# A nanobody against an archaeal nascent polypeptide-associated complex protein

A lone phenylalanine, set at the end of a methionine-rich helix beside a group of β-strands, marked the binding site in this study. The target was the nascent polypeptide-associated complex protein of Candidatus Thermoplasmatota, and the binder was a 123-residue nanobody. All structures and outcomes were computed, with the effect of each substitution judged from a model's assessment of the interface rather than from measurement.

Target sequence: MLPMMPGKMNGRQLAQMMKRFGINVKNIDNVEKVIIQTDTKEYVFDSAEVTLMEAQGQKTFQIIGEPSIKNRGGEKEDTMNEDIKLVMEQTGKSEAEARAALTQTNGDIAEAILKLSEK

Starting nanobody: QVQLQESGGGLVQAGGSLRLSCAASGRTFGLILQGWFRQAPGKEREFVTAIHVSLGSTNYADSVKGRFTISRDNAKNTAYLQMNSLKPEDTAVYYCAGVLLTPDSGEPAKLYWGQGTQVTVSS

Backbone model:
Amino acid sequence: MLPMMPGKMNGRQLAQMMKRFGINVKNIDNVEKVIIQTDTKEYVFDSAEVTLMEAQGQKTFQIIGEPSIKNRGGEKEDTMNEDIKLVMEQTGKSEAEARAALTQTNGDIAEAILKLSEK
Amino acid sequence: QVQLQESGGGLVQAGGSLRLSCAASGRTFGLILQGWFRQAPGKEREFVTAIHVSLGSTNYADSVKGRFTISRDNAKNTAYLQMNSLKPEDTAVYYCAGVLLTPDSGEPAKLYWGQGTQVTVSS
Repeated sequence: MLPMMPGKMNGRQLAQMMKRFGINVKNIDNVEKVIIQTDTKEYVFDSAEVTLMEAQGQKTFQIIGEPSIKNRGGEKEDTMNEDIKLVMEQTGKSEAEARAALTQTNGDIAEAILKLSEK
Repeated sequence: QVQLQESGGGLVQAGGSLRLSCAASGRTFGLILQGWFRQAPGKEREFVTAIHVSLGSTNYADSVKGRFTISRDNAKNTAYLQMNSLKPEDTAVYYCAGVLLTPDSGEPAKLYWGQGTQVTVSS
């Protein structure tokens, strides 16, 4: 158990409130990087302040910082393939035609479908 | 820094009601608990009630349970304390309290106080 280090009177009342709600908090020191990867995106915090809060048997991390957000290369290609398949299904056009239309419309499926459906 | 602005105190007859407000402003990011303590003359400041900002769960001192109700308007960052069936023993200065996560201060959380409002319950 970490000792209570705040000012004498505030430390006692703070501890009482935290105990009544079953809350434990600590700073995570010297965080160099936080990385959150999904199947489609990567969020990178090169500088972040991180607090761990435990309450009611659950851990919550608060991250304060500005992330860089980038698409993951493999996910982008996989999404493109699914989009091409959908455009092919909706228009009856070839893969090459569907791919070209999606490229021309900057990945906008609805516009690509409309473009290929015009005479 | 967070600021806690209190209002709603006063003089009331025993059995009466009062409603206190505590508006949080300034640096409110990381506010996790909001509530009240009270201090009667010659006594230590004692916990009255608090509410978890995110979860809405509440906690009451035994002496006020069933008579006092805490609530919060999240859009206004304001807590309210409805005090019913007031007794002379409830006479005190009531201090709004706020607990914030403070990762930039070397301590993970800090307790902040309002300036207090007097509640006087006459017999």

Residues are numbered sequentially along each chain, not by an antibody scheme. In the starting model, the target's phenylalanine, F21, was surrounded by binder residues L33, A50, H52 and N59. Framework residues lay along the target helix, while CDR3 reached from the helix onto the strands. Each step was made from, and compared with, the best design so far.

## The CDR3 loop and its base

As a result of G106H, predicted affinity held about level. Neither glycine nor histidine at this CDR3 position kept a lasting contact with the target. Nearby, binder S105 settled against target N27 and binder P108 left target K26, with no apparent net benefit. The starting design was retained.

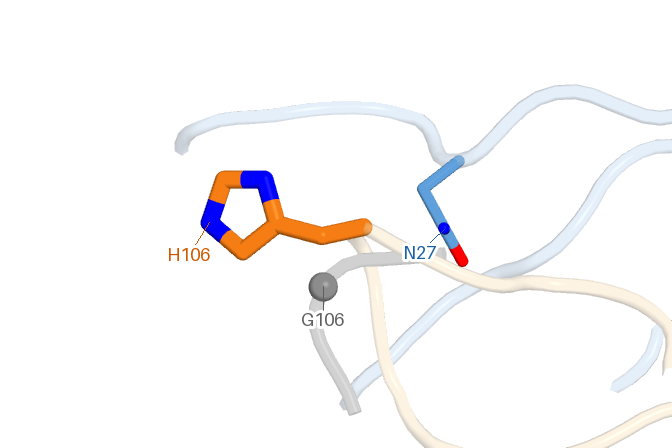
G106H is shown near target N27, with the old side chain gray, the new one orange and target residues blue, as in all the close-ups. These views use one predicted model apiece and draw its polar contacts as dashes; the text goes by what most predictions agree on, which may be fewer bonds.

The I51L+A97I variant showed essentially unchanged binding in the model. Binder position 51, in CDR2, only grazed target F21 with either side chain. At the base of CDR3, isoleucine rested against target M17, which alanine had scarcely reached. However, binder F47 lost contact with target Q16, and binder W113 lost its hydrogen bond to target N10. Gains and losses may have cancelled, and neither substitution was kept.

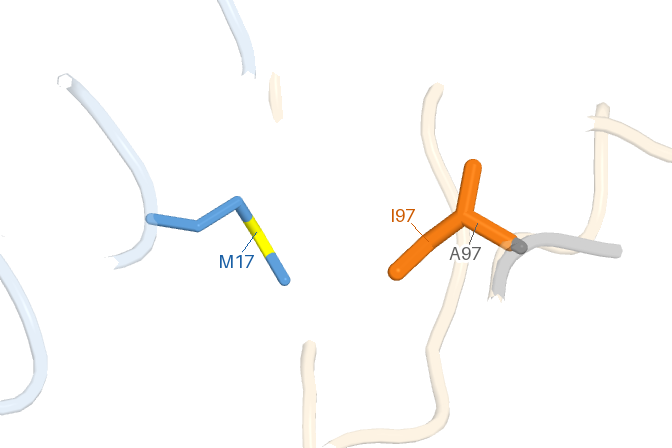
A97I is shown beside target M17.

## CDR1 and the methionine patch

For I32F+P103G, the model expected binding to rise. In CDR1, I32 had met target M53 on a strand, whereas F32 also reached M18 and I23, spanning helix and sheet. Flexible methionine side chains mold well around an aromatic ring, so phenylalanine plausibly filled this hydrophobic patch more completely.

In CDR3, P103 had rested on target I64. Glycine gave up that contact but formed a backbone hydrogen bond to target N27, and binder S105 gained one to target D29. Because the substitutions came together, neither could be credited alone. Both were carried forward in the new best design so far.

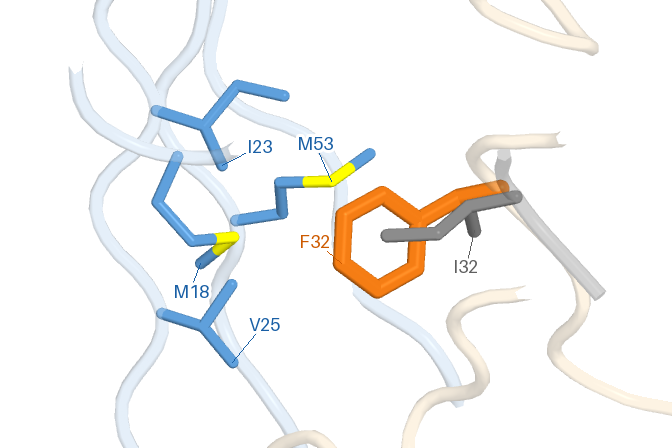
I32F is shown among target M18, I23, V25 and M53.

As a result of L33W, predicted affinity dropped sharply. Leucine at this CDR1 position had nestled among target M17, F21 and I23. With tryptophan, the model could not place the nanobody reliably, so there were no new contacts to interpret. The likeliest inference was that the rigid indole was too large for a space that leucine already filled. L33 was retained.

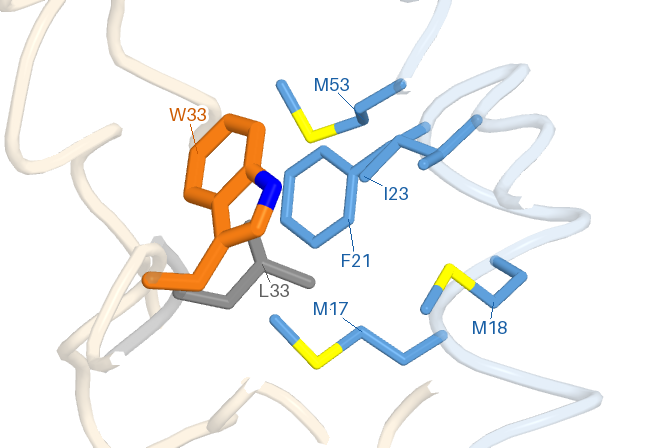
L33W is shown with target M17, M18, F21, I23 and M53.

## The rim of the interface

The E107N variant showed about the same predicted binding. This CDR3 residue made no persistent contact with the target, whether charged or neutral. Elsewhere, the salt bridge between binder E44 and target R12 disappeared without evident cost, suggesting that it contributed little. The substitution was not adopted.

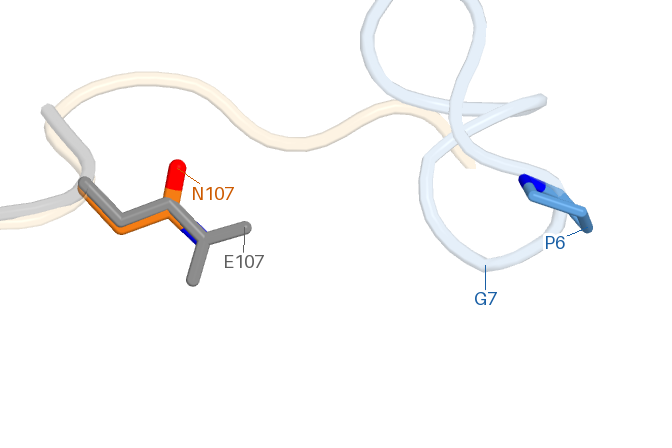
E107N is shown with target P6 and G7.

For G30L+S57G, the model expected binding to hold. Leucine in CDR1 only brushed target Q62 and I64, little more than glycine had done. In CDR2, removing the serine hydroxyl eliminated a hydrogen bond to target Q56. Other contacts shifted too: binder F32 reached target V25 and binder L101 reached target M53, while binder F29 left target Q62. The rearrangement brought no clear advantage, and the pair was set aside.

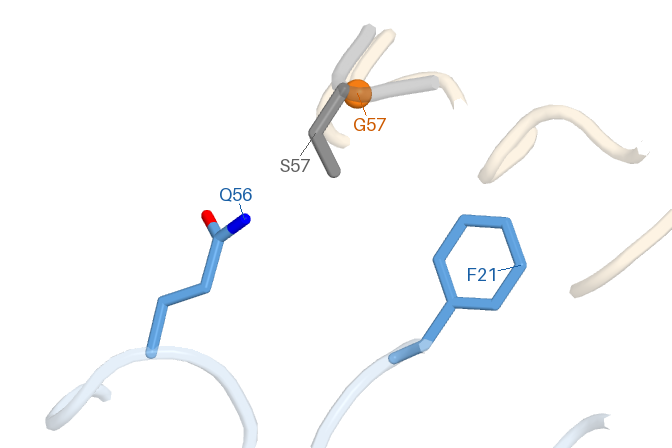
S57G is shown near target F21 and Q56.

As a result of S57K+T58W, predicted affinity decreased. Lysine gave up the hydrogen bond to target Q56, and both new CDR2 side chains merely skimmed target F21. That bond had also been lost in the preceding step without a net penalty, so its loss was not a sufficient explanation. Added bulk or positive charge may have been unfavorable, but the contacts did not identify the cause. Neither substitution was kept.

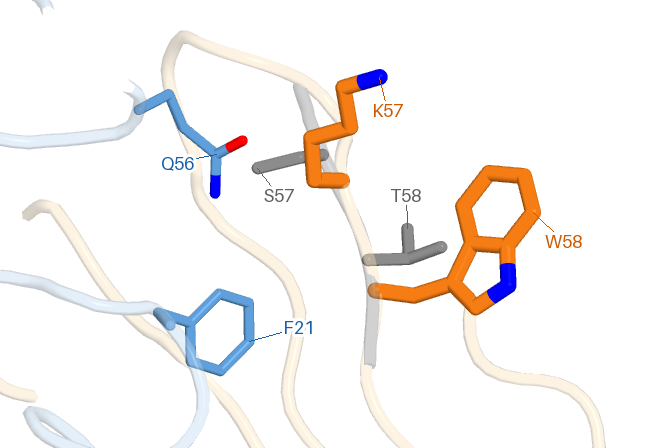
S57K+T58W is shown near target F21 and Q56.

The I51L variant, now made without A97I, showed unchanged binding in the prediction. Both isomers stayed at the fringe of target F21, so moving the side-chain branch probably altered little that the target could sense. I51 remained.

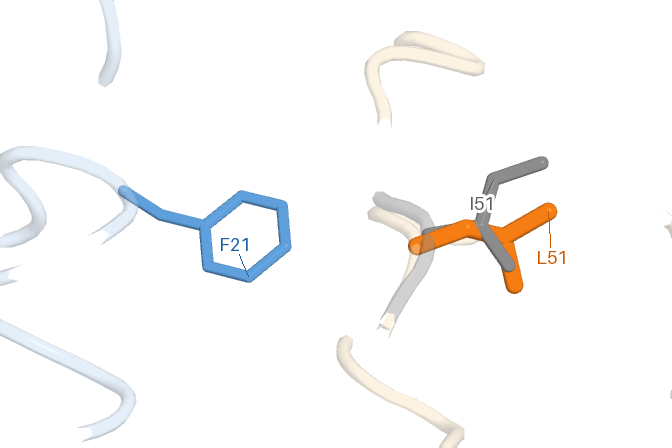
I51L is shown near target F21.

## The face of the target helix

For V99F+L111H, the model expected binding to fall steeply. In CDR3, V99 had lain against target L14 and M17, and L111 against target Q13 and L14. Phenylalanine extended to target M18, while histidine moved to target K8 and M9, hydrogen bonding to the M9 backbone.

The whole nanobody shifted, separating binder L33 from target M17 and binder F37 from target Q13. The new contacts thus seemed to come at the expense of the established fit along the helix. Either substitution, or both, could have been responsible, and both were discarded.

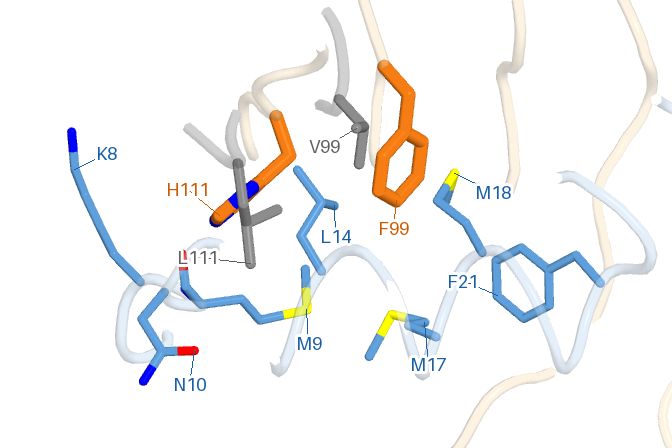
V99F+L111H is shown with target K8, M9, N10, L14, M17, M18 and F21.

As a result of H52L, predicted affinity increased. Both side chains at this CDR2 position lay against target F21, but leucine offered a wholly nonpolar surface, with no ring nitrogens needing hydrogen-bond partners. That probably suited the phenyl ring better. The loop also engaged target Q58, through a hydrogen bond from binder S54 and a contact from binder L55.

The gain came despite the loss of the E44 salt bridge, the G103 hydrogen bond and the contact of binder F29 with target I64. This single substitution joined I32F+P103G in the best design so far.

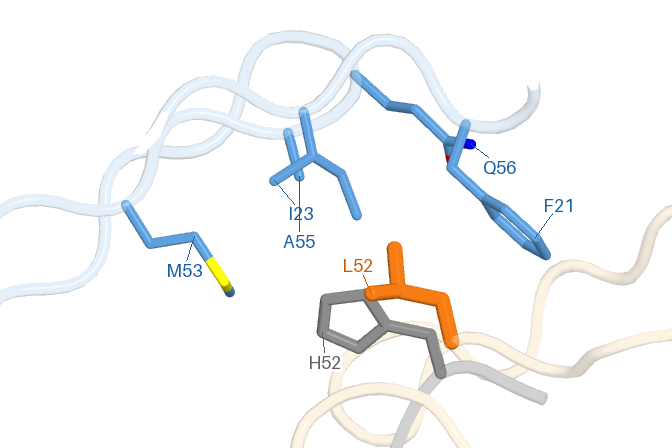
H52L is shown with target F21, I23, M53, A55 and Q56.

## The outer loop positions

The G106A variant showed no appreciable change in modelled binding. Like histidine earlier, alanine found no stable partner on the target, consistent with this part of CDR3 lying outside the interface. Glycine was kept.

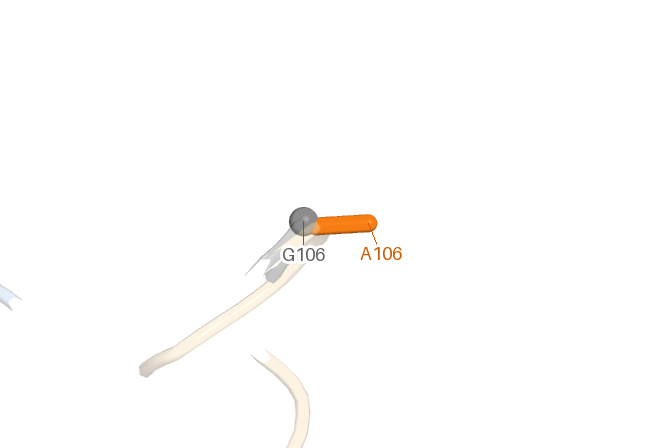
G106A is shown with no target residue near enough to be drawn.

For V53I+E107N, the model expected binding to stay level. Binder positions 53, in CDR2, and 107, in CDR3, lacked consistent target contacts both before and after, so the extra carbon and the lost charge presumably had little to act on. The pair was not carried forward.

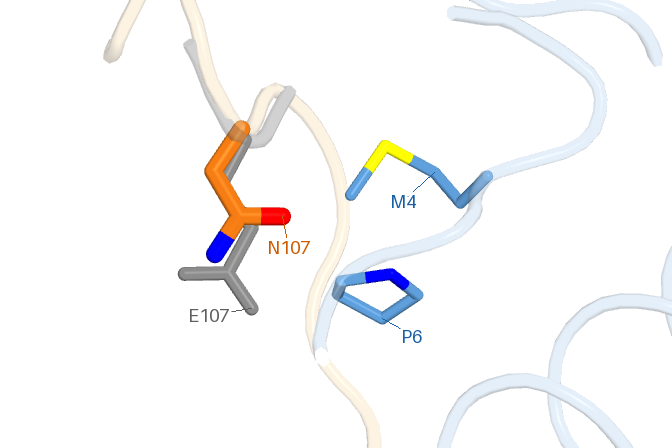
E107N is shown with target M4 and P6.

With E107N alone, now in the design containing L52, predicted affinity held. Asparagine again stayed clear of any lasting contact, reinforcing the view that the charge here mattered little. E107 remained.

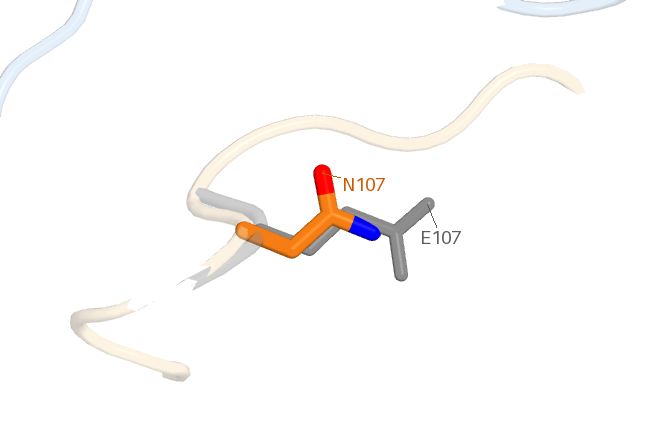
E107N is shown with no target residue within drawing range.

The T28I variant showed similar predicted binding. This CDR1 position did not engage the target with either side chain. The hydrogen bond from binder S54 to target Q58 vanished without a clear penalty, suggesting that it was not the main source of the earlier H52L gain. Threonine was retained.

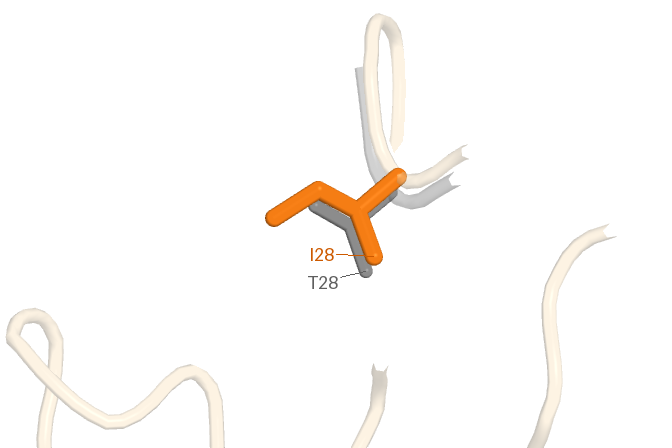
T28I is shown with no target residue close by.

## CDR3 across helix and sheet

For L111V, the model expected binding to hold. Valine kept the contact with target L14 and exchanged target Q13 for M17, while binder L33 lost its own contact with M17. A smaller aliphatic residue apparently covered this stretch of helix about as well, and leucine stayed.

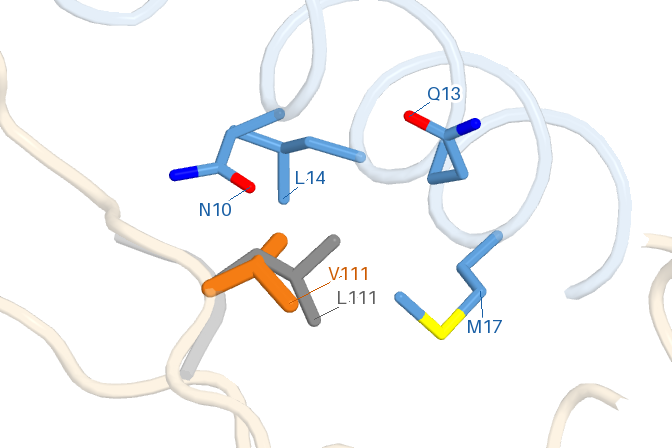
L111V is shown with target N10, Q13, L14 and M17.

As a result of L101Q, predicted affinity decreased greatly. Leucine had covered target V25 and Q62 on the strands. Glutamine kept the Q62 contact and formed a hydrogen bond to target T51, but no longer lay against V25. A polar amide was probably a poor replacement on this nonpolar spot, and neither the new bond nor the return of the E44 salt bridge compensated. L101 was retained.

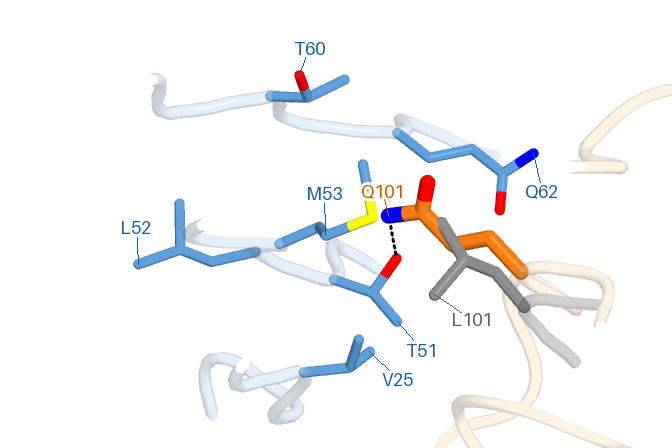
L101Q is shown with target V25, T51, M53, T60 and Q62.

## The assembled interface

The best design overall carried I32F+H52L+P103G. Its predicted binding was far better than that of the starting nanobody, although the modelled interface was only moderately confident.

Final nanobody: QVQLQESGGGLVQAGGSLRLSCAASGRTFGLFLQGWFRQAPGKEREFVTAILVSLGSTNYADSVKGRFTISRDNAKNTAYLQMNSLKPEDTAVYYCAGVLLTGDSGEPAKLYWGQGTQVTVSS

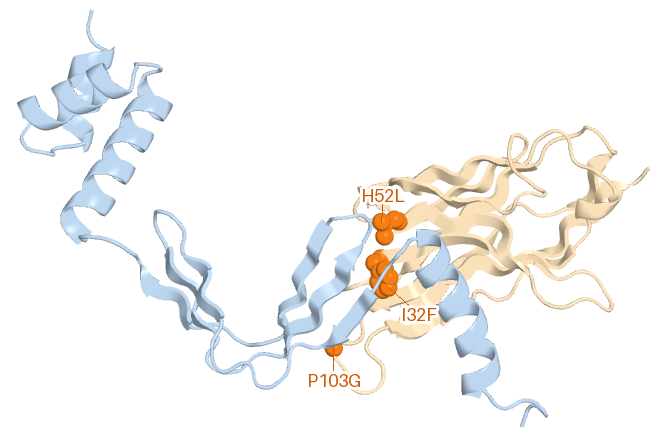
The final complex is shown with the target pale blue, the binder pale orange and the side chains that differ from the start as orange spheres.

## What the target wants from a binder

The predictions favored a closely fitted hydrophobic surface spanning helix and sheet. In the binder, this meant leucine at 33 among target M17, F21 and I23, leucine at 52 against target F21, and leucine at 101 over target V25. Phenylalanine at 32, reaching target M18, I23 and M53, was favored together with glycine at 103. Modest aliphatic side chains suited the helix, with valine at 99 and either leucine or valine at 111. Binder F37, F47, N59 and W113 also lined the helix, although they were never varied.

The predictions argued against tryptophan at 33, glutamine at 101, and the pairs V99F+L111H and S57K+T58W. Substitutions tried at binder positions 28, 51, 53, 106 and 107 made little difference. Peripheral hydrogen bonds and the salt bridge came and went, and the model favored preserving the nonpolar core over gaining such contacts.